Designing a nanobody against a streptococcal Ltp family lipoprotein

The target is an Ltp family lipoprotein from Streptococcus, possibly a single domain of it. The site is a mostly helical surface with adjoining loops, mixing charged, polar and hydrophobic side chains.

Target sequence: MSKLGIYDQLTSDVEKYAAEDAQYAVDHLKANYKKAALKRAKSYYKIMHMSKQDIYDQLSNENGDKFTAEQAQYAIDHAKLDYKKSALEKAKSYKKTLDLSSDEIYEQLTSEHRAKFTTEEAQYTIDHLND

Starting nanobody: EVQLVESGGGLVQPGGSLRLSCTASGMIDSLHKMGWYRQAPGNQRELAATISISGSTTYADSVKGRFTISRDKNTVYLQMNSLKPEDTAVYYCHLAEFNRYGIERHYWGQGTQVTVSS

Co-folded model of the target and the binder:
Amino acid sequence: MSKLGIYDQLTSDVEKYAAEDAQYAVDHLKANYKKAALKRAKSYYKIMHMSKQDIYDQLSNENGDKFTAEQAQYAIDHAKLDYKKSALEKAKSYKKTLDLSSDEIYEQLTSEHRAKFTTEEAQYTIDHLND
Amino acid sequence: EVQLVESGGGLVQPGGSLRLSCTASGMIDSLHKMGWYRQAPGNQRELAATISISGSTTYADSVKGRFTISRDKNTVYLQMNSLKPEDTAVYYCHLAEFNRYGIERHYWGQGTQVTVSS
Repeated sequence: MSKLGIYDQLTSDVEKYAAEDAQYAVDHLKANYKKAALKRAKSYYKIMHMSKQDIYDQLSNENGDKFTAEQAQYAIDHAKLDYKKSALEKAKSYKKTLDLSSDEIYEQLTSEHRAKFTTEEAQYTIDHLND
Repeated sequence: EVQLVESGGGLVQPGGSLRLSCTASGMIDSLHKMGWYRQAPGNQRELAATISISGSTTYADSVKGRFTISRDKNTVYLQMNSLKPEDTAVYYCHLAEFNRYGIERHYWGQGTQVTVSS
């Protein structure tokens, strides 16, 4: 969990800590937030088959994981993930569940409002979907 | 949340026809598939027909040539011709979609009874 994510949890309607007490706690917490972001990035990849850009956006989203841009960038730079593989897994799900054509799968994989894969990753998927 | 409302079931003689409709309402993702499943007494629910967002259709072998699925926006139709006693079942509307995080969601209607008997 990010530093701001911990603060927001502590000050939430569930935990209800005062802002100054939550700030004290997160300022004195010995945590490696770059390592936490990296671990979260690998989880998004394994479980949700997310693209590099989608993982970055989710990690750094102020309504999401709330890591800093530096922590999110560190995570995607060091995760060493195969995004052609995650694109292929996402495409298989689209075909199995929704019966999408290859052209429709390509459009969804590359959409900035959807999966956010690169055109190279999406093309790899189309070339290998039936392997 | 998506809600599915079916209509058009009823009692019909063998060889007759019925037309089912299902209207989907709520926040429906543009990336979805709709279809009809059926469940006869004592059996598992089985696929009858599907239609994708692009209009591509699939049919169970048992209904090919007799059933036609079509759609108009968020309403899907199942035209059932040459009905047989074996088609007697509760027919359920189904919608599958992915949300913006890629999580698969499935919705079912309450079902409509189709009875084919003399």

Residues are numbered sequentially along each chain, without an antibody numbering scheme. Every structure and every effect on binding is a computational judgment of a predicted interface, not a measurement. Each candidate carries mutations in the binder and is compared with the baseline, the best design so far. The first baseline is the starting nanobody, which has no reliable placement on the target.

What happens with D to G at position 29 and L to Y at position 31 in CDR1, plus S to N at position 54 in CDR2? None of the original residues has dependable contacts.

Result: Predicted binding is reduced, and the baseline stays. The placement remains uncertain, so contacts cannot explain the decline.

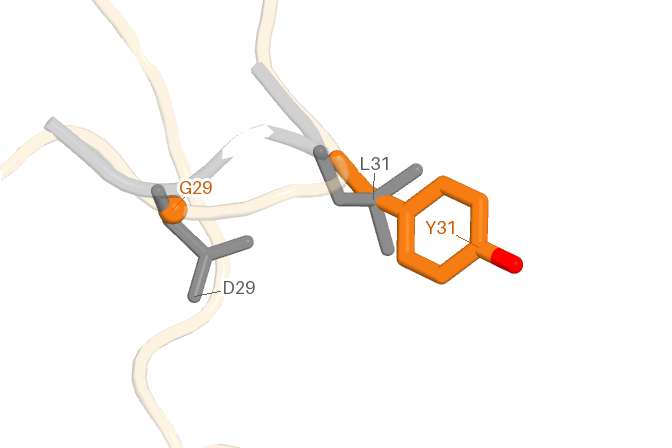
Positions 31 (L to Y) and 29 (D to G) are overlaid in the candidate's pose, old side chains gray and new orange, with no target residue (blue elsewhere) near enough to draw. In every panel, a dashed line is a polar contact in that particular model; the text counts only contacts that most of the models share.

How does H to N at position 32 fare, at a CDR1 histidine with no established partner?

Result: Predicted binding is essentially unchanged. The nanobody still lacks a settled position, and the mutation is dropped.

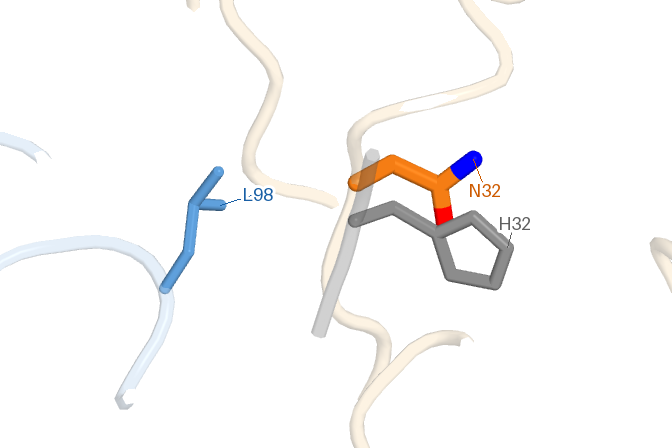
H to N at position 32 appears beside target L98.

What about I to R at position 53 in CDR2, where the isoleucine's contacts are also unknown?

Result: Predicted binding stays about level. The added positive charge yields no clear docking arrangement, and isoleucine remains.

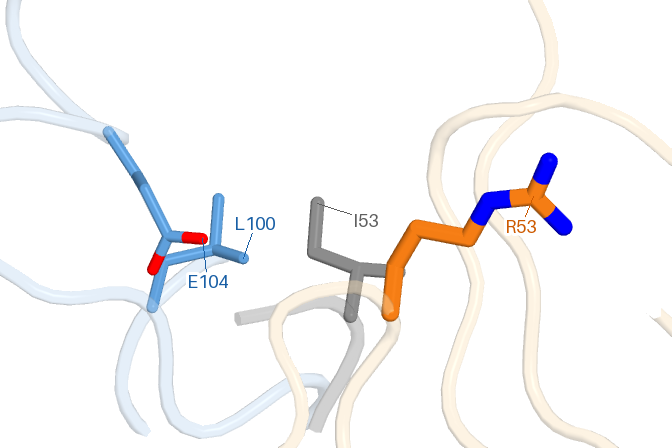
I to R at position 53 is shown with target L100 and E104.

What follows from S to Y at position 54, replacing a serine with no defined contacts?

Result: The candidate is predicted to bind more tightly and becomes the baseline. It now has a credible pose, with Y54 lying against target L100, E104 and E107 and hydrogen bonding to target Q108. The large ring probably covers surface that serine cannot reach, while its hydroxyl suits the polar surroundings.

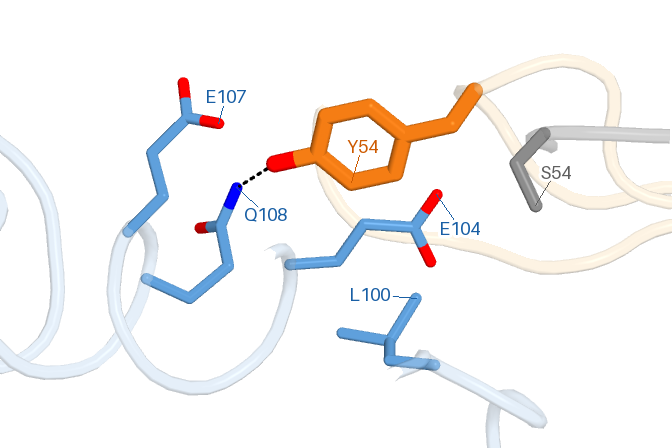
S to Y at position 54 is shown among target L100, E104, E107 and Q108.

What is the effect of D to T at position 29, S to D at position 30 and R to L at position 100? Binder D29 forms a salt bridge and S30 a hydrogen bond with target R114, while R100 in CDR3 grazes target Q58 and N61.

Result: The combination is predicted to destabilize the complex greatly and is discarded. The pose becomes unreliable. Disturbing both links to R114 may contribute, but no single mutation can be blamed.

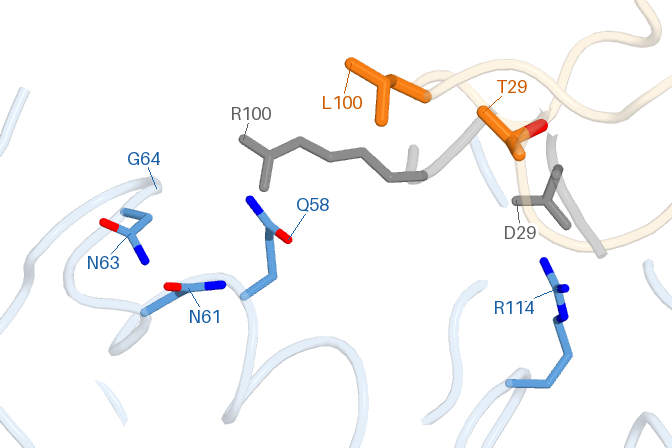
Positions 100 (R to L) and 29 (D to T) are overlaid on the baseline pose near target Q58, N61 and R114.

How does S to R at position 56 fare? This CDR2 serine hydrogen bonds to target E104.

Result: Predicted binding is improved, and the mutation is kept. R56 forms a salt bridge with target E104 and a hydrogen bond to the backbone of target D99. Its reach and positive charge apparently outweigh the loss of Y54's packing against target E107.

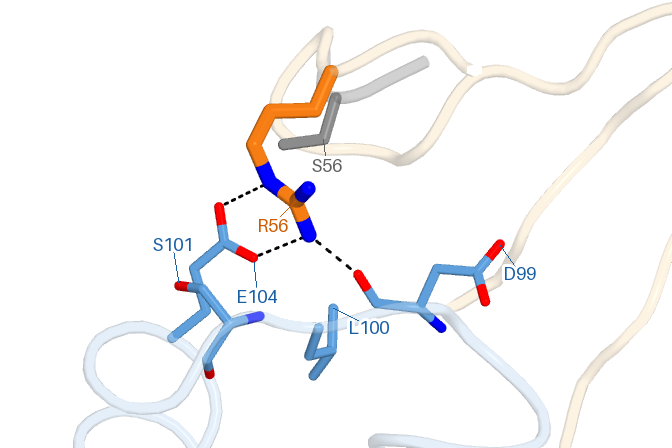
S to R at position 56 appears with target D99, L100, S101 and E104.

What comes of D to S at position 29, together with Y to F at position 101 and G to D at position 102 in CDR3? Binder D29 pairs with target R114, Y101 rests on target M48, and G102 just brushes target K90.

Result: The set is predicted to stabilize the complex and joins the baseline. D102 forms salt bridges with target K90 and R114, and both packs against and hydrogen bonds to target Y94. F101 meets target M48 and Q58, while S29 only skims R114. The backbones of binder F98 and N99 gain hydrogen bonds to R114, and Y54 regains its packing on target E107. The new aspartate plausibly takes over from D29, though this candidate cannot apportion credit.

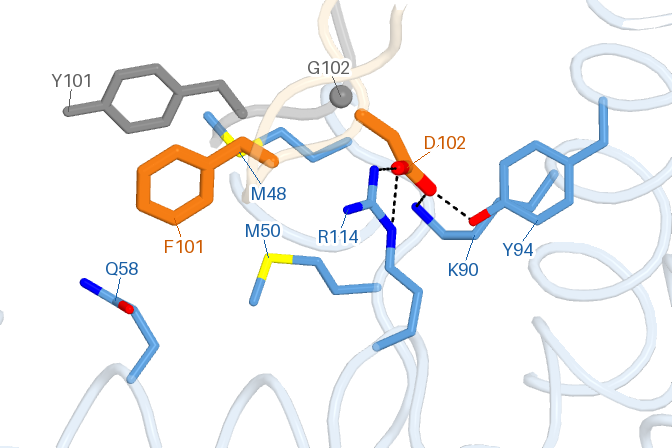
Positions 102 (G to D) and 101 (Y to F) are shown with target M48, Q58, K90, Y94 and R114.

What happens with H to G at position 32, R to N at position 56 and F to M at position 98? H32 grazes target L98, R56 bonds to target D99 and E104, and F98 in CDR3 lies across target S93, Y94, T97 and L98.

Result: The candidate is predicted to bind much more weakly and is set aside. N56 keeps hydrogen bonds but no salt bridge, and M98 loses target Y94 and the backbone bond to target R114. Binder L31, Y54 and N99 each lose a contact, although F101 gains target M50. Giving up both a charge pair and an aromatic ring is a likely cause.

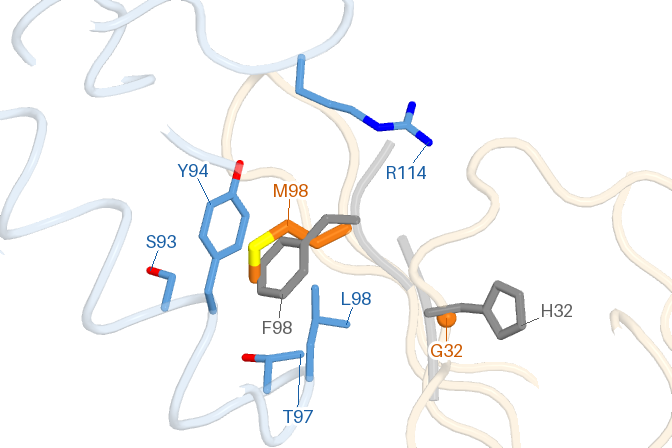
Positions 98 (F to M) and 32 (H to G) appear with target S93, Y94, T97, L98 and R114.

What does A to L at position 96 do? This CDR3 alanine makes only faint contact with target T97 and L98.

Result: The mutation is predicted to stabilize the complex and is carried forward. L96 packs against target T97, probably filling space that alanine leaves open. Binder K33 gains a salt bridge with target D99, and F101 reaches target M50. In exchange, D102 loses its packing on target K90, and binder E104 its hydrogen bond to T97.

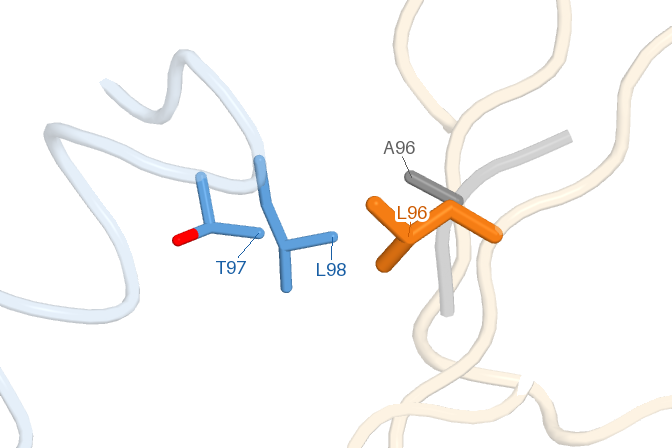
A to L at position 96 is shown beside target T97 and L98.

How does H to N at position 32 fare in this baseline, where the histidine lightly touches target L98?

Result: Predicted binding is about the same, so histidine stays. Asparagine makes equally faint contact, suggesting that this position contributes little.

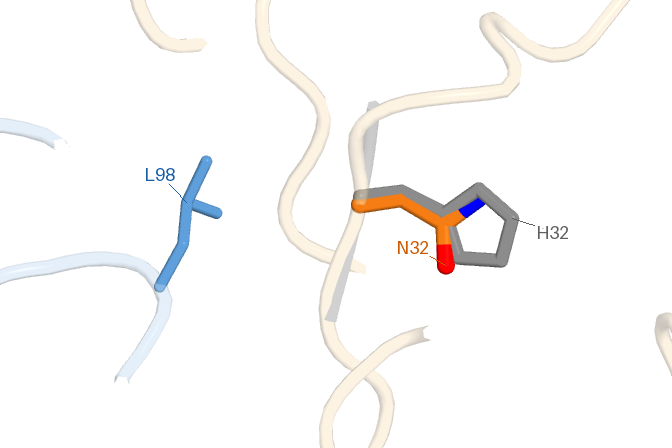
H to N at position 32 is drawn next to target L98.

What follows from F to Y at position 101, where the ring sits against target M48, M50 and Q58?

Result: Predicted binding is reduced, and phenylalanine is retained. Tyrosine keeps only M48. Its extra hydroxyl may be awkward to accommodate beside the two nonpolar methionines.

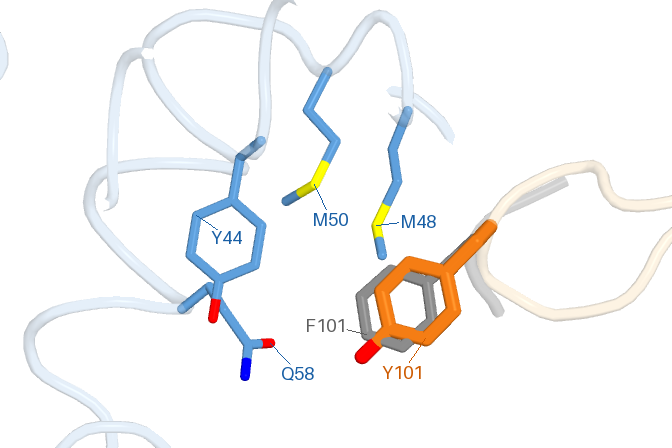
F to Y at position 101 appears with target Y44, M48, M50 and Q58.

What about L to V at position 31, I to R at position 53 and Y to H at position 54? L31 nestles among target Y94, L98, Q108 and R114, and I53 skims target L100 and Q108. Y54 rests on target L100 and E104 and hydrogen bonds to target E107 and Q108.

Result: Predicted binding is sharply reduced, and the baseline stands. The nanobody can no longer be placed with confidence. Shrinking two well-packed side chains may be responsible, but the three effects cannot be separated.

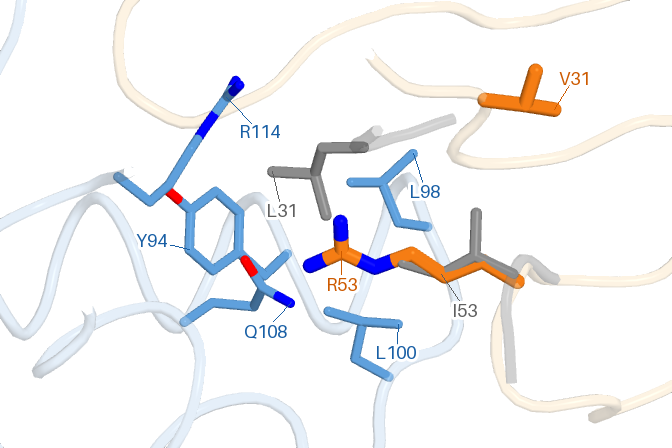
Positions 31 (L to V) and 53 (I to R) are overlaid on the baseline pose with target Y94, L98, L100, Q108 and R114.

What is the effect of D to G at position 102? The aspartate pairs with target K90 and R114 and also engages target Y94.

Result: This mutation is predicted to destabilize the complex severely and is rejected. Glycine merely brushes K90. Binder F98 and N99 lose their backbone bonds to R114, and R56 its bond to target D99, although S30 gains one to R114. This single change suggests that the aspartate both complements the basic patch and holds CDR3 in place.

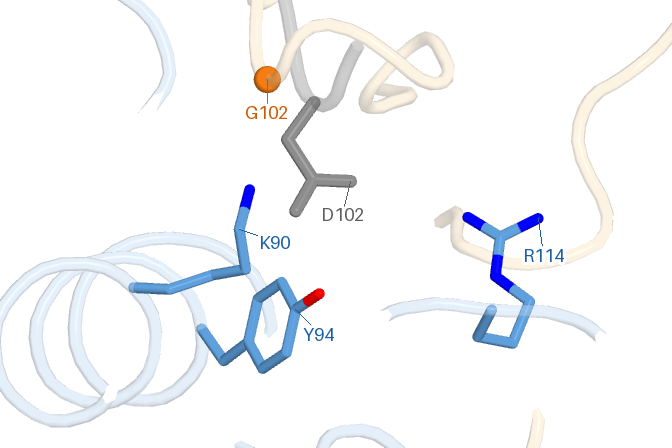
D to G at position 102 is shown with target K90, Y94 and R114.

What comes of I to V at position 53, Y to D at position 54 and L to W at position 96? I53 grazes target L100 and Q108, Y54 contacts both along with target E104 and E107, and L96 rests on target T97.

Result: The candidate is predicted to bind far more weakly and is not kept. No trustworthy pose remains. Aspartate could repel the target's glutamates, and tryptophan could be too bulky, but neither is tested alone.

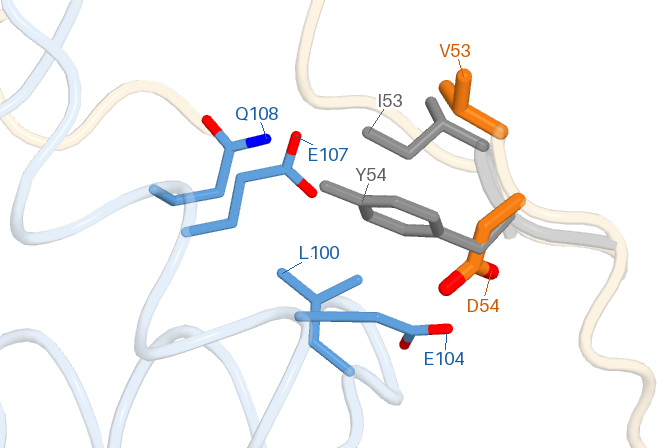
Positions 54 (Y to D) and 53 (I to V) are overlaid on the baseline pose with target L100, E104, E107 and Q108.

What happens with S to D at position 30, S to T at position 52 and N to D at position 99? S30 lightly touches target R114, S52 in CDR2 skims target L98, and N99 in CDR3 hydrogen bonds to R114 through its backbone.

Result: The candidate is predicted to bind more tightly and becomes the baseline. D30 forms a salt bridge with R114, and T52 grazes target L98 and D99. Binder D99 keeps its backbone bond to R114, while F98 loses its own. More negative charge around this arginine is a plausible reason, though the gain belongs to the group.

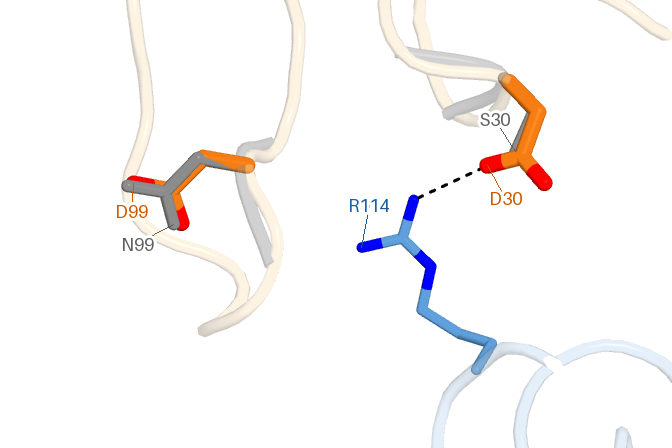
Positions 99 (N to D) and 30 (S to D) appear with target R114.

How does F to M at position 98 fare by itself? The ring covers target S93, Y94, T97 and L98.

Result: Predicted binding is reduced, so phenylalanine stays. Methionine packs against only Y94 and L98. Its backbone bonds to target R114, and binder E104 bonds to target T97, but these gains seem not to replace the broad aromatic face.

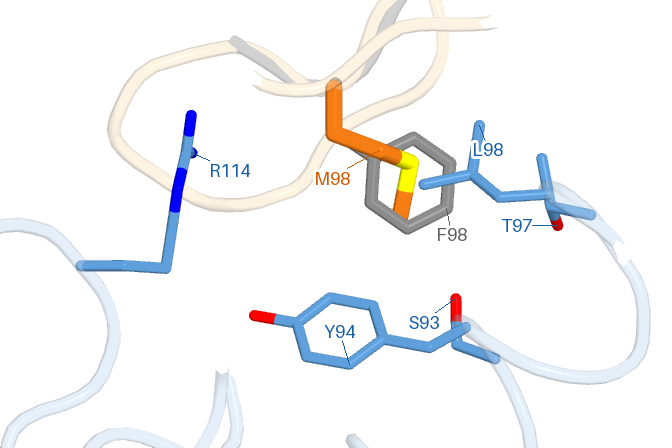
F to M at position 98 is shown with target S93, Y94, T97, L98 and R114.

What does Y to S at position 54 do? The tyrosine lies against target L100, E104 and E107 and hydrogen bonds to E107 and Q108.

Result: The mutation is predicted to destabilize the complex and is dropped. Serine touches and hydrogen bonds to target E104 alone. Binder S29 and D30 lose their bonds to target R114, and K33 its salt bridge with target D99, although L96 and F98 each gain a contact. Tyrosine may therefore also help seat CDR1.

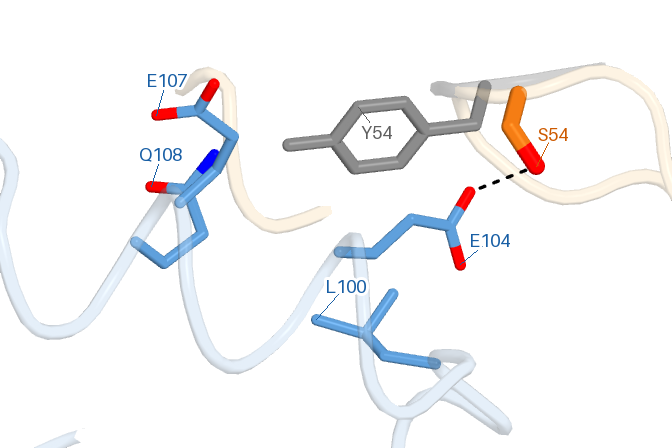
Y to S at position 54 appears with target L100, E104, E107 and Q108.

The best design overall carries S29, D30, T52, Y54, R56, L96, D99, F101 and D102 in place of the starting residues. Its interface is confidently modelled, and its predicted binding is greatly improved over the start.

Final nanobody: EVQLVESGGGLVQPGGSLRLSCTASGMISDLHKMGWYRQAPGNQRELAATITIYGRTTYADSVKGRFTISRDKNTVYLQMNSLKPEDTAVYYCHLLEFDRFDIERHYWGQGTQVTVSS

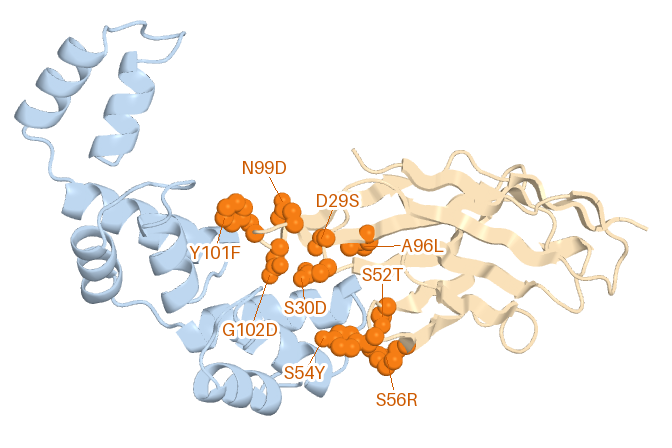
The whole complex shows the target in pale blue and the binder in pale orange, with mutated side chains as orange spheres.

The predictions favor a binder that matches two oppositely charged patches. On the basic side, aspartate at position 102 bridges target K90 and R114. Aspartates at positions 30 and 99 may help, though they are tested only in groups, and D30 also appears in a much poorer candidate. On the acidic side, arginine at position 56 pairs with target E104, and the original K33 with target D99.

For packing, the predictions favor tyrosine at position 54 against target L100 and the adjoining helix, phenylalanine at 98 across target S93, Y94, T97 and L98, phenylalanine at 101 beside target M48 and M50, and leucine at 96 on target T97. Binder L31 is also well packed, though never varied alone. They argue against replacing D102 with glycine, trading the ring at 54 or 98 for serine or methionine respectively, and adding a hydroxyl at 101.